The starting design is a 68-residue, three-helix minibinder set against a mostly helical surface of a resolvase/invertase-type recombinase catalytic domain-containing protein from Micrococcaceae. Every structure and outcome described here is computed, not measured.

Target sequence: MSTARTAIVYARVSTEEQAANGASLDAQAEVLASVARARGWDVVVMKEQASGKAMTRKARPILNDALEMLAAGAAHYLLAVRIDRISRTVEDFSALMGRARREGWAMVLSEMDLDTTTSQGEFMANVQISVAQYERRLIGDRTREGLAQRKREGVKLGRRPQLPLLVVKQIKAMKRDGASLRGIADTLNGEGVATAQGGARWHASTVKKILDSEAWAHVR

Starting binder: QDYDKFSLRLLELVFYFISLFMKFGGLSFEEIYELFKERVKSNPEYKDITDEELQLVRDLVQEQMKKQ

Structure prediction before any mutation:
Amino acid sequence: MSTARTAIVYARVSTEEQAANGASLDAQAEVLASVARARGWDVVVMKEQASGKAMTRKARPILNDALEMLAAGAAHYLLAVRIDRISRTVEDFSALMGRARREGWAMVLSEMDLDTTTSQGEFMANVQISVAQYERRLIGDRTREGLAQRKREGVKLGRRPQLPLLVVKQIKAMKRDGASLRGIADTLNGEGVATAQGGARWHASTVKKILDSEAWAHVR
Amino acid sequence: QDYDKFSLRLLELVFYFISLFMKFGGLSFEEIYELFKERVKSNPEYKDITDEELQLVRDLVQEQMKKQ
Repeated sequence: MSTARTAIVYARVSTEEQAANGASLDAQAEVLASVARARGWDVVVMKEQASGKAMTRKARPILNDALEMLAAGAAHYLLAVRIDRISRTVEDFSALMGRARREGWAMVLSEMDLDTTTSQGEFMANVQISVAQYERRLIGDRTREGLAQRKREGVKLGRRPQLPLLVVKQIKAMKRDGASLRGIADTLNGEGVATAQGGARWHASTVKKILDSEAWAHVR
Repeated sequence: QDYDKFSLRLLELVFYFISLFMKFGGLSFEEIYELFKERVKSNPEYKDITDEELQLVRDLVQEQMKKQ
């Protein structure tokens, strides 16, 4: 009698998905079980309704039970329909892939046609690194490092730093949520966010200039 | 955070593009990109996708292929 491999079929819906479109845990589970059966795997179905804001055991007890089974060798594959069912961020997913490699289990993401049991898994890991590197450039990680260094050396550089796109989006989001100009400025100062002039304090007038600026009129 | 959703969406789209490339190996890169755009624009999950985002996905895949 050969040892059968076990796949955890993990289905998740958020509160918004359940309310908006009636997305079904059963529909996800049936698709994933069909995939597992086609490969000759034993199936353990695990279903979760969670908001998706955190990856902690308290926020996602069923996912964490699945990960414990995988780590212990009680299961061999984690199946989900998409990355957003098992991860909140690129960083979370990269950590899961690294964990799977170290612990000796694999993932199948059916809607992405991704199977980490094949050689394309290394290619996908390299893609994740490239996306993460691009994300850092876009959100201004290098600009924040340059601003911190320029703040220490400011007079010598002679150039003013540019405002990162994500800071503009943050300001506009807080305004849409009803925050006052002063409240937005206080939040940005508390977070240590540099102004466009390289480290000056945020004031209500500075926030207003960003919100009124034609340069940023297209940013949502 | 909003950038987390953007980054995860970008990763999903890059993986989807690559999966089409693997599935339809007889098509050129340009043909796969046109197929990718058609499928993404028809998917309700990406109803608000911009041409800028689609071009970004193309650029990331093309950059990764140069490393191989």

Helix 1 makes most of the contacts. Its Leu8, Leu11 and Phe15 cover a largely hydrophobic target patch that includes Ile83, Val90, Met124 and Val127, while its N-terminal end lies by target Glu135 and Ile139. Helix 3 rests along the target from Phe123 to Tyr134. Each round alters the template, the best binder so far.

## Round 1

With p.Phe15Tyr, the design ranks better. The helix 1 ring keeps most of its hydrophobic neighbours and gains hydrogen bonds to target Gln128 and the Met124 backbone, suggesting that this pocket accommodates a hydroxyl. The template takes Tyr15.

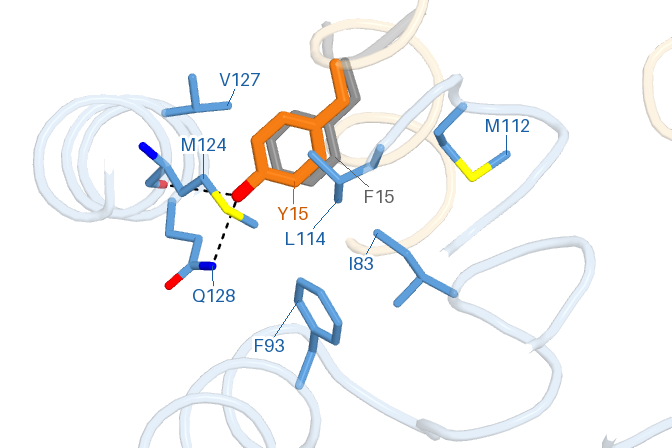
Binder p.Phe15Tyr near target Ile83, Met124 and Gln128, with the old side chain gray, the new one orange and target residues blue. In every panel, a dashed line is a polar contact in that particular model; only those that persist from model to model count as bonds in the text.

## Round 2

The pair p.Tyr3Asn and p.Glu12Ile scores below the template. In helix 1, Tyr3 touches target Leu138 and Arg142, and Glu12 hydrogen-bonds to the backbone of target Ile83 and Asp84. Asparagine offers less hydrophobic surface and isoleucine cannot make those bonds, but the variant has no reliable pose to inspect.

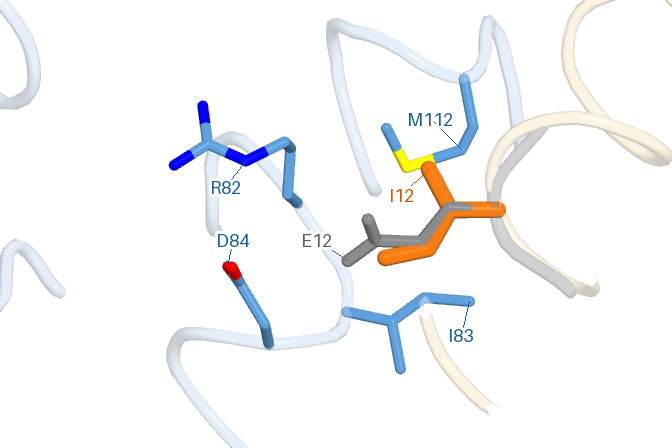
Binder p.Glu12Ile, superposed on the earlier pose, beside target Ile83 and Asp84.

## Round 3

Together, p.Leu11Trp and p.Tyr15Val rank far worse. Both template residues sit in the core, against target Ile83 and Val127. The variant's placement is uncertain; tryptophan may crowd the site, and valine may leave the ring's pocket underfilled.

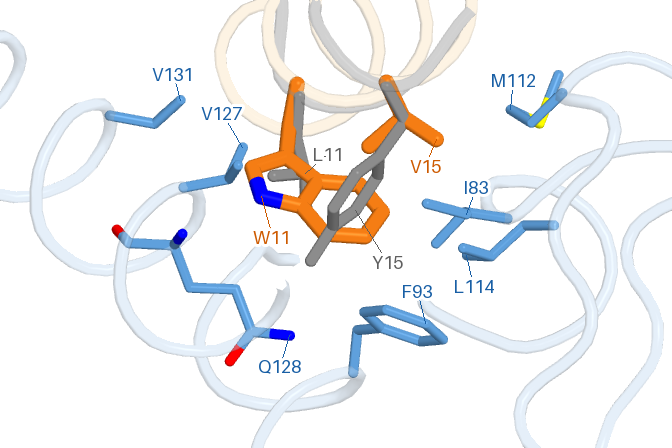
Binder p.Leu11Trp and p.Tyr15Val, overlaid on the earlier pose, near target Ile83, Val127 and Val131.

## Round 4

Combining p.Leu8Lys with p.Lys23Tyr is predicted to be very damaging. The template's Leu8 nestles against target Ile83 and the Ser87–Val90 stretch, and its Lys23 pairs with target Asp113. No dependable pose emerges, but burying a charge or losing that salt bridge could be costly.

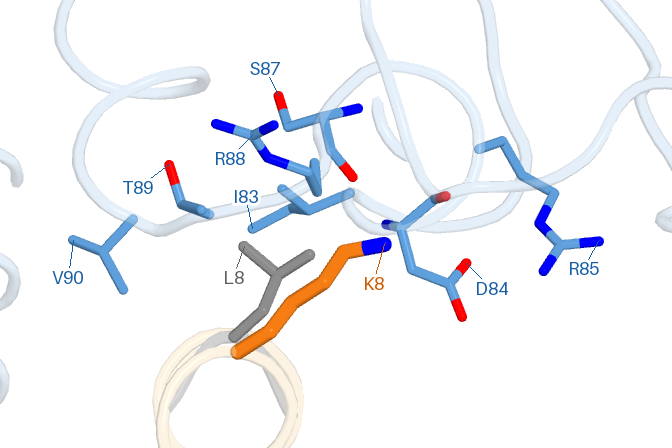
Binder p.Leu8Lys, superposed on the earlier pose, by target Ile83, Arg88 and Val90.

## Round 5

The change p.Tyr16Trp is predicted to be tolerated. This helix 1 position keeps its contact with target Met112 and adds a hydrogen bond to the Glu111 backbone. The binder shifts and loses contacts elsewhere, perhaps offsetting the gain, and Tyr16 stays.

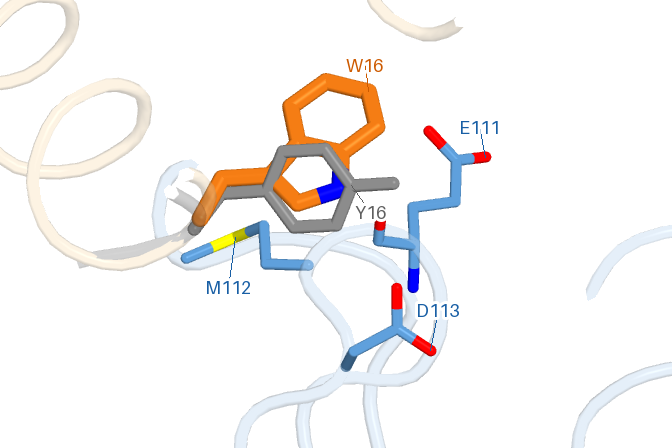
Binder p.Tyr16Trp near target Glu111 and Met112, with the old binder fitted to the new pose.

## Round 6

With p.Tyr15Phe and p.Asn43Asp, predicted binding is weaker. The first removes the hydroxyl added in round 1; the second puts an acid at a loop position that grazes target Glu111. Either could matter, and the variant's pose is unresolved.

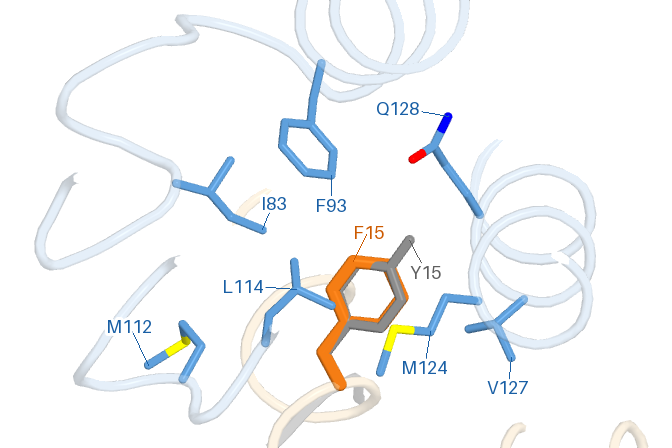
Binder p.Tyr15Phe among target Ile83, Met124 and Gln128.

## Round 7

The pair p.Leu10Val and p.Glu45His scores above the template. In helix 1, Val10 retains the contact with target Val131. In the loop, histidine replaces a salt bridge to target Arg82 with a hydrogen bond and removes a negative charge near target Glu17 and Asp84. Reduced repulsion may help, though the pose also moves. Both changes are carried forward.

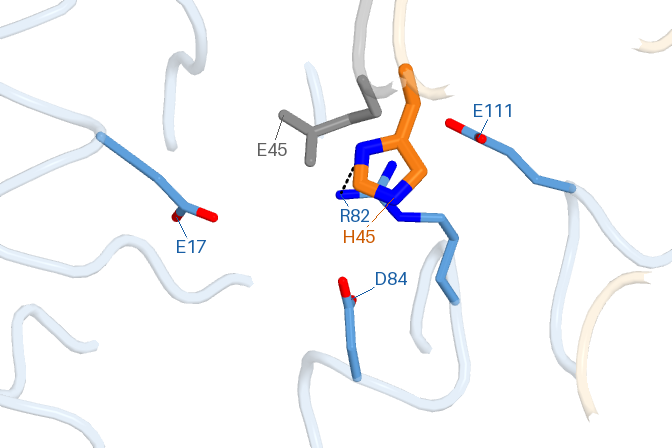
Binder p.Glu45His with target Glu17, Arg82 and Asp84.

## Round 8

After p.Leu56Val and p.Glu63Asp, the design ranks about level. In helix 3, the smaller Val56 still reaches target Tyr134, and neither acid at position 63 has a stable partner on the target. The template stands.

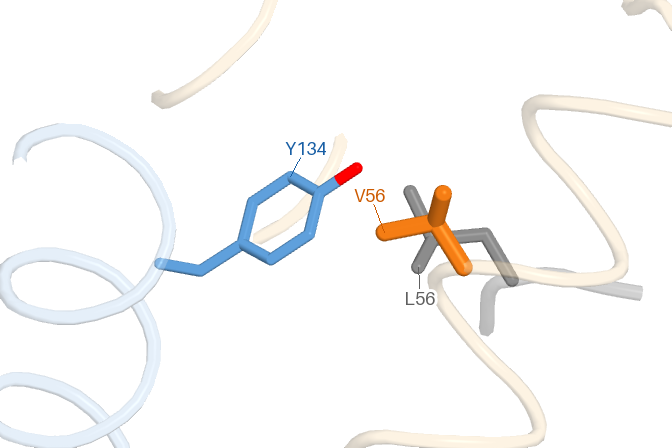
Binder p.Leu56Val beside target Tyr134.

## Round 9

The combination of p.Lys23Ile and p.Tyr46Val scores far below the template. Val46 in the loop contacts target Met112, which tyrosine only brushed, but Ile23 gives up the salt bridge to target Asp113. As the binder shifts, its Glu12 also loses a bond to the target Asp84 backbone. Either loss may contribute.

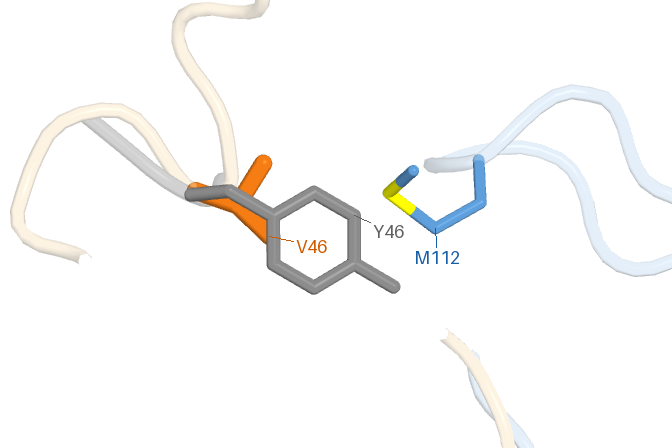
Binder p.Tyr46Val near target Met112, with the old binder fitted to the new pose.

## Round 10

Predicted binding is much weaker with p.Tyr3Arg and p.Asn43Asp. Arg3 keeps target Ile139 but loses Leu138. Binder Asn43 hydrogen-bonds to target Glu111 in this template, whereas aspartate faces it with a like charge. Poorer packing and repulsion are both plausible causes.

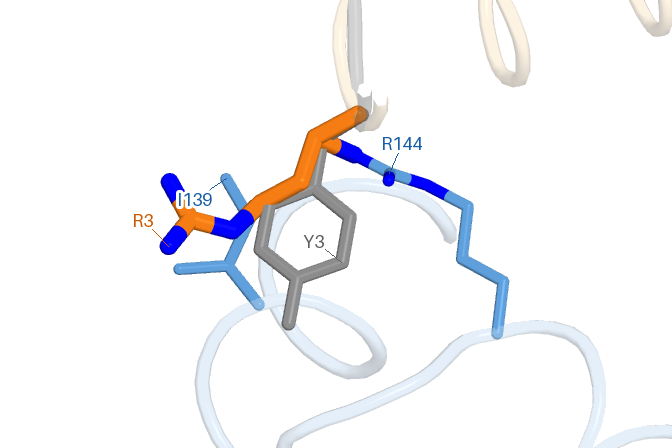
Binder p.Tyr3Arg with target Ile139 and Arg144, the old binder overlaid on the new pose.

## Round 11

Making p.Tyr3Leu with p.Tyr15Phe leaves predicted binding about unchanged. Leu3 holds target Leu138 and Ile139 and adds Glu135, while Phe15 keeps its packing but forfeits both hydrogen bonds. A gain may cancel a loss; neither change is kept.

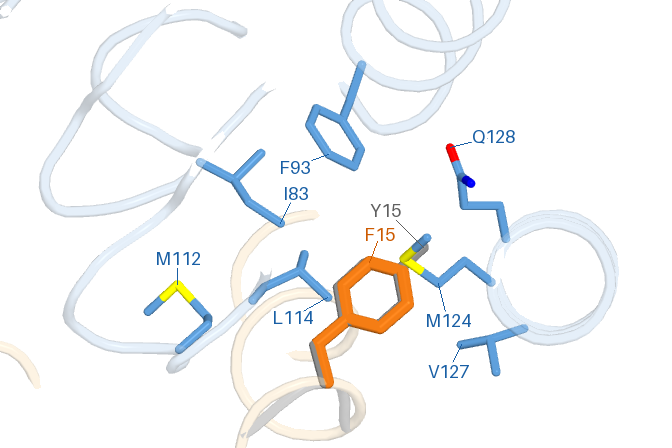
Binder p.Tyr15Phe near target Met124 and Gln128, with the old binder fitted to the new pose.

## Round 12

With p.His45Trp and p.Gln64His, the design ranks far worse. Trp45 spreads over target Val81, Arg82 and Glu111, while His64 in helix 3 lacks glutamine's hydrogen bond to target Ser130. The binder moves and sheds several helix 1 contacts, possibly to accommodate the new rings.

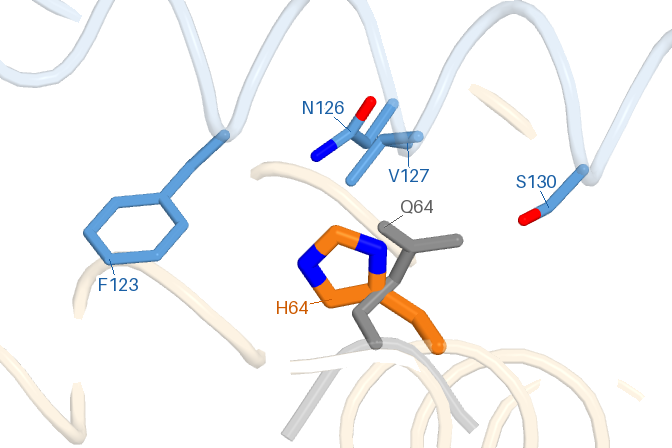
Binder p.Gln64His beside target Phe123, Asn126, Val127 and Ser130.

## Round 13

Alone, p.Gln64Val scores level with the template. Valine stays on target Phe123 and Val127 but loses Asn126 and the Ser130 hydrogen bond. That bond appears dispensable, so its loss is unlikely to explain round 12 by itself. Gln64 remains.

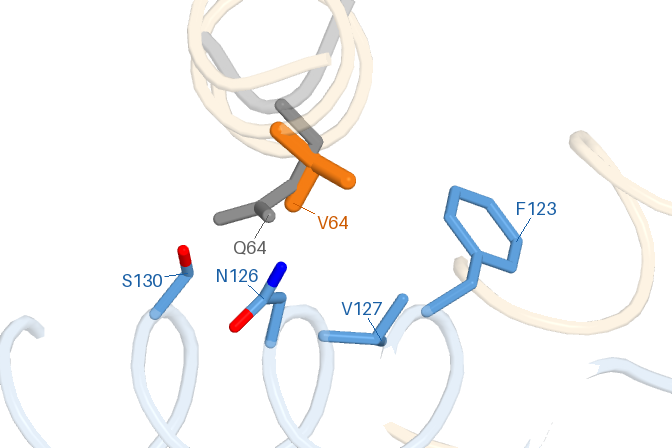
Binder p.Gln64Val near target Phe123, Val127 and Ser130, with the old binder fitted to the new pose.

## Round 14

The changes p.Asp4Arg and p.Asn43Thr are predicted to be tolerated. Early in helix 1, Arg4 removes a like-charge encounter with target Glu135 but creates one with target Arg88, and Thr43 loses the bond to target Glu111. With no net gain, the template is unchanged.

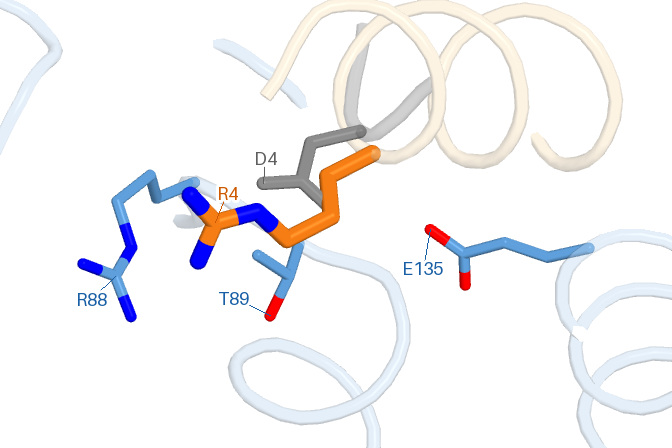
Binder p.Asp4Arg with target Arg88, Thr89 and Glu135.

## Round 15

Jointly, p.Tyr3Ile and p.Tyr16Ser are predicted to be advantageous. Ile3 extends tyrosine's contacts with target Leu138 and Ile139 to Glu135 and Arg142, while Ser16 largely withdraws from target Met112. In the shifted pose, binder Arg39 in helix 2 forms a salt bridge with target Asp113. The credit cannot be divided, and both changes enter the template.

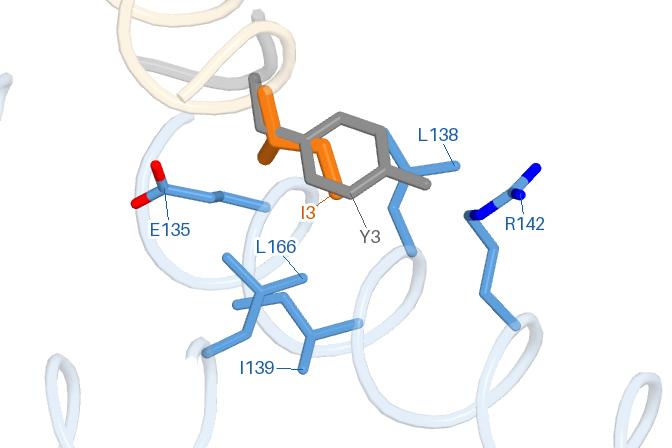
Binder p.Tyr3Ile among target Glu135, Leu138, Ile139 and Arg142.

## Round 16

On its own, p.Ile3Ser ranks far worse. Serine only grazes target Glu135 and leaves Leu138, Ile139 and Arg142 untouched. This suggests that position 3 needs a sizeable hydrophobic side chain.

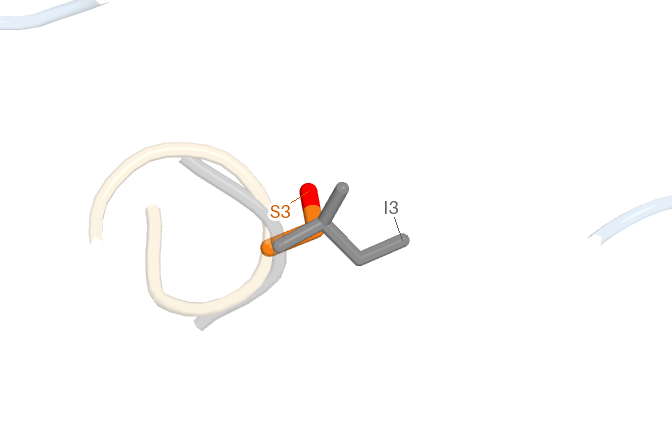
Binder p.Ile3Ser, with the old binder fitted to the new pose and no target residue near enough to draw.

## Round 17

With p.Asp4Lys and p.Ser7Ala, predicted binding is stronger. Lys4 turns repulsion from target Glu135 into salt bridges with both Glu91 and Glu135, which arginine did not form in round 14. Ala7 rests on target Glu135 as serine did. Charge pairing is the likelier explanation, though it is not isolated. The template takes both changes.

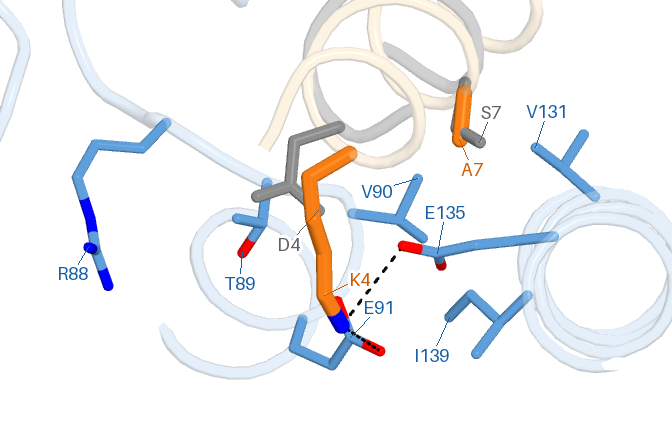
Binder p.Asp4Lys and p.Ser7Ala near target Thr89, Glu91 and Glu135.

## Round 18

The pair p.Lys4Met and p.Arg39Asn scores far below the template. Met4 touches target Thr89 and Ile139 but cannot pair with the glutamates, and Asn39 loses target Asp113. The vanished salt bridges probably account for the drop, although the two changes cannot be separated.

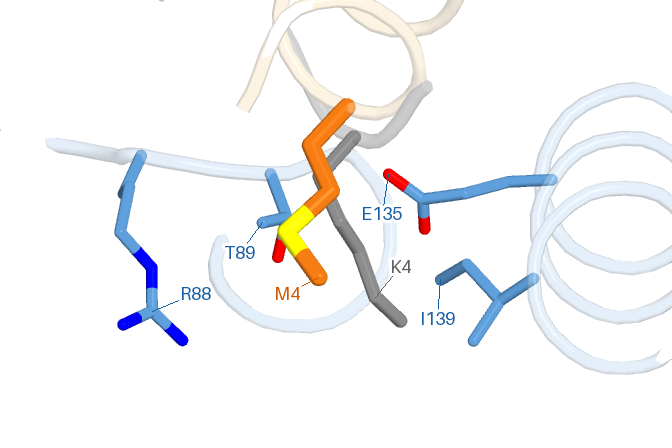
Binder p.Lys4Met near target Thr89, Glu135 and Ile139, with the old binder fitted to the new pose.

## The final design

The best design is that of round 17, which ranks far better than the start and has a confidently predicted interface. It carries p.Tyr3Ile, p.Asp4Lys, p.Ser7Ala, p.Leu10Val, p.Phe15Tyr, p.Tyr16Ser and p.Glu45His.

Final binder: QDIKKFALRVLELVYSFISLFMKFGGLSFEEIYELFKERVKSNPHYKDITDEELQLVRDLVQEQMKKQ

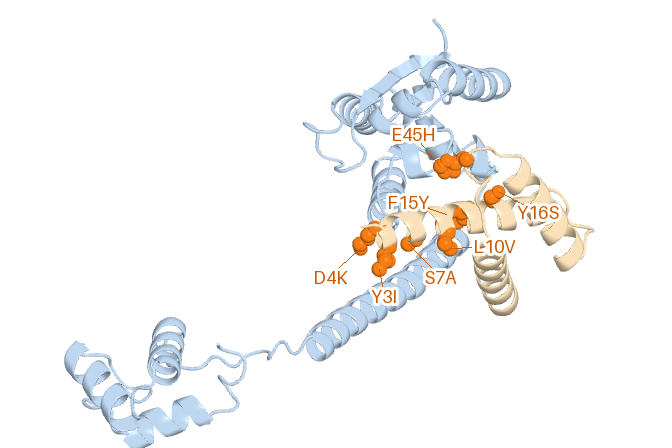
The final complex, with the target pale blue, the binder pale orange and side chains that differ from the start as orange spheres.

The predictions favor a binder whose first helix covers the target's hydrophobic patch with Leu8, Leu11 and Tyr15, the tyrosine also bonding to target Gln128 and the Met124 backbone. Binder position 3 needs a hydrophobe such as isoleucine against target Leu138 and Ile139, and Glu12 supplies bonds to the target backbone at Ile83 and Asp84.

Around this core, the favored design meets the target's acids with positive charges: binder Lys4 with target Glu91 and Glu135, and binder Lys23 and Arg39 with target Asp113. Binder positions 16, 56, 63 and 64 accept some variation.

The predictions most clearly disfavor a small polar residue at binder position 3. Paired changes also caution against a charge at 8, large size changes at 11 and 15, an acid at 43, a bulky ring at 45, and removing the salt bridges.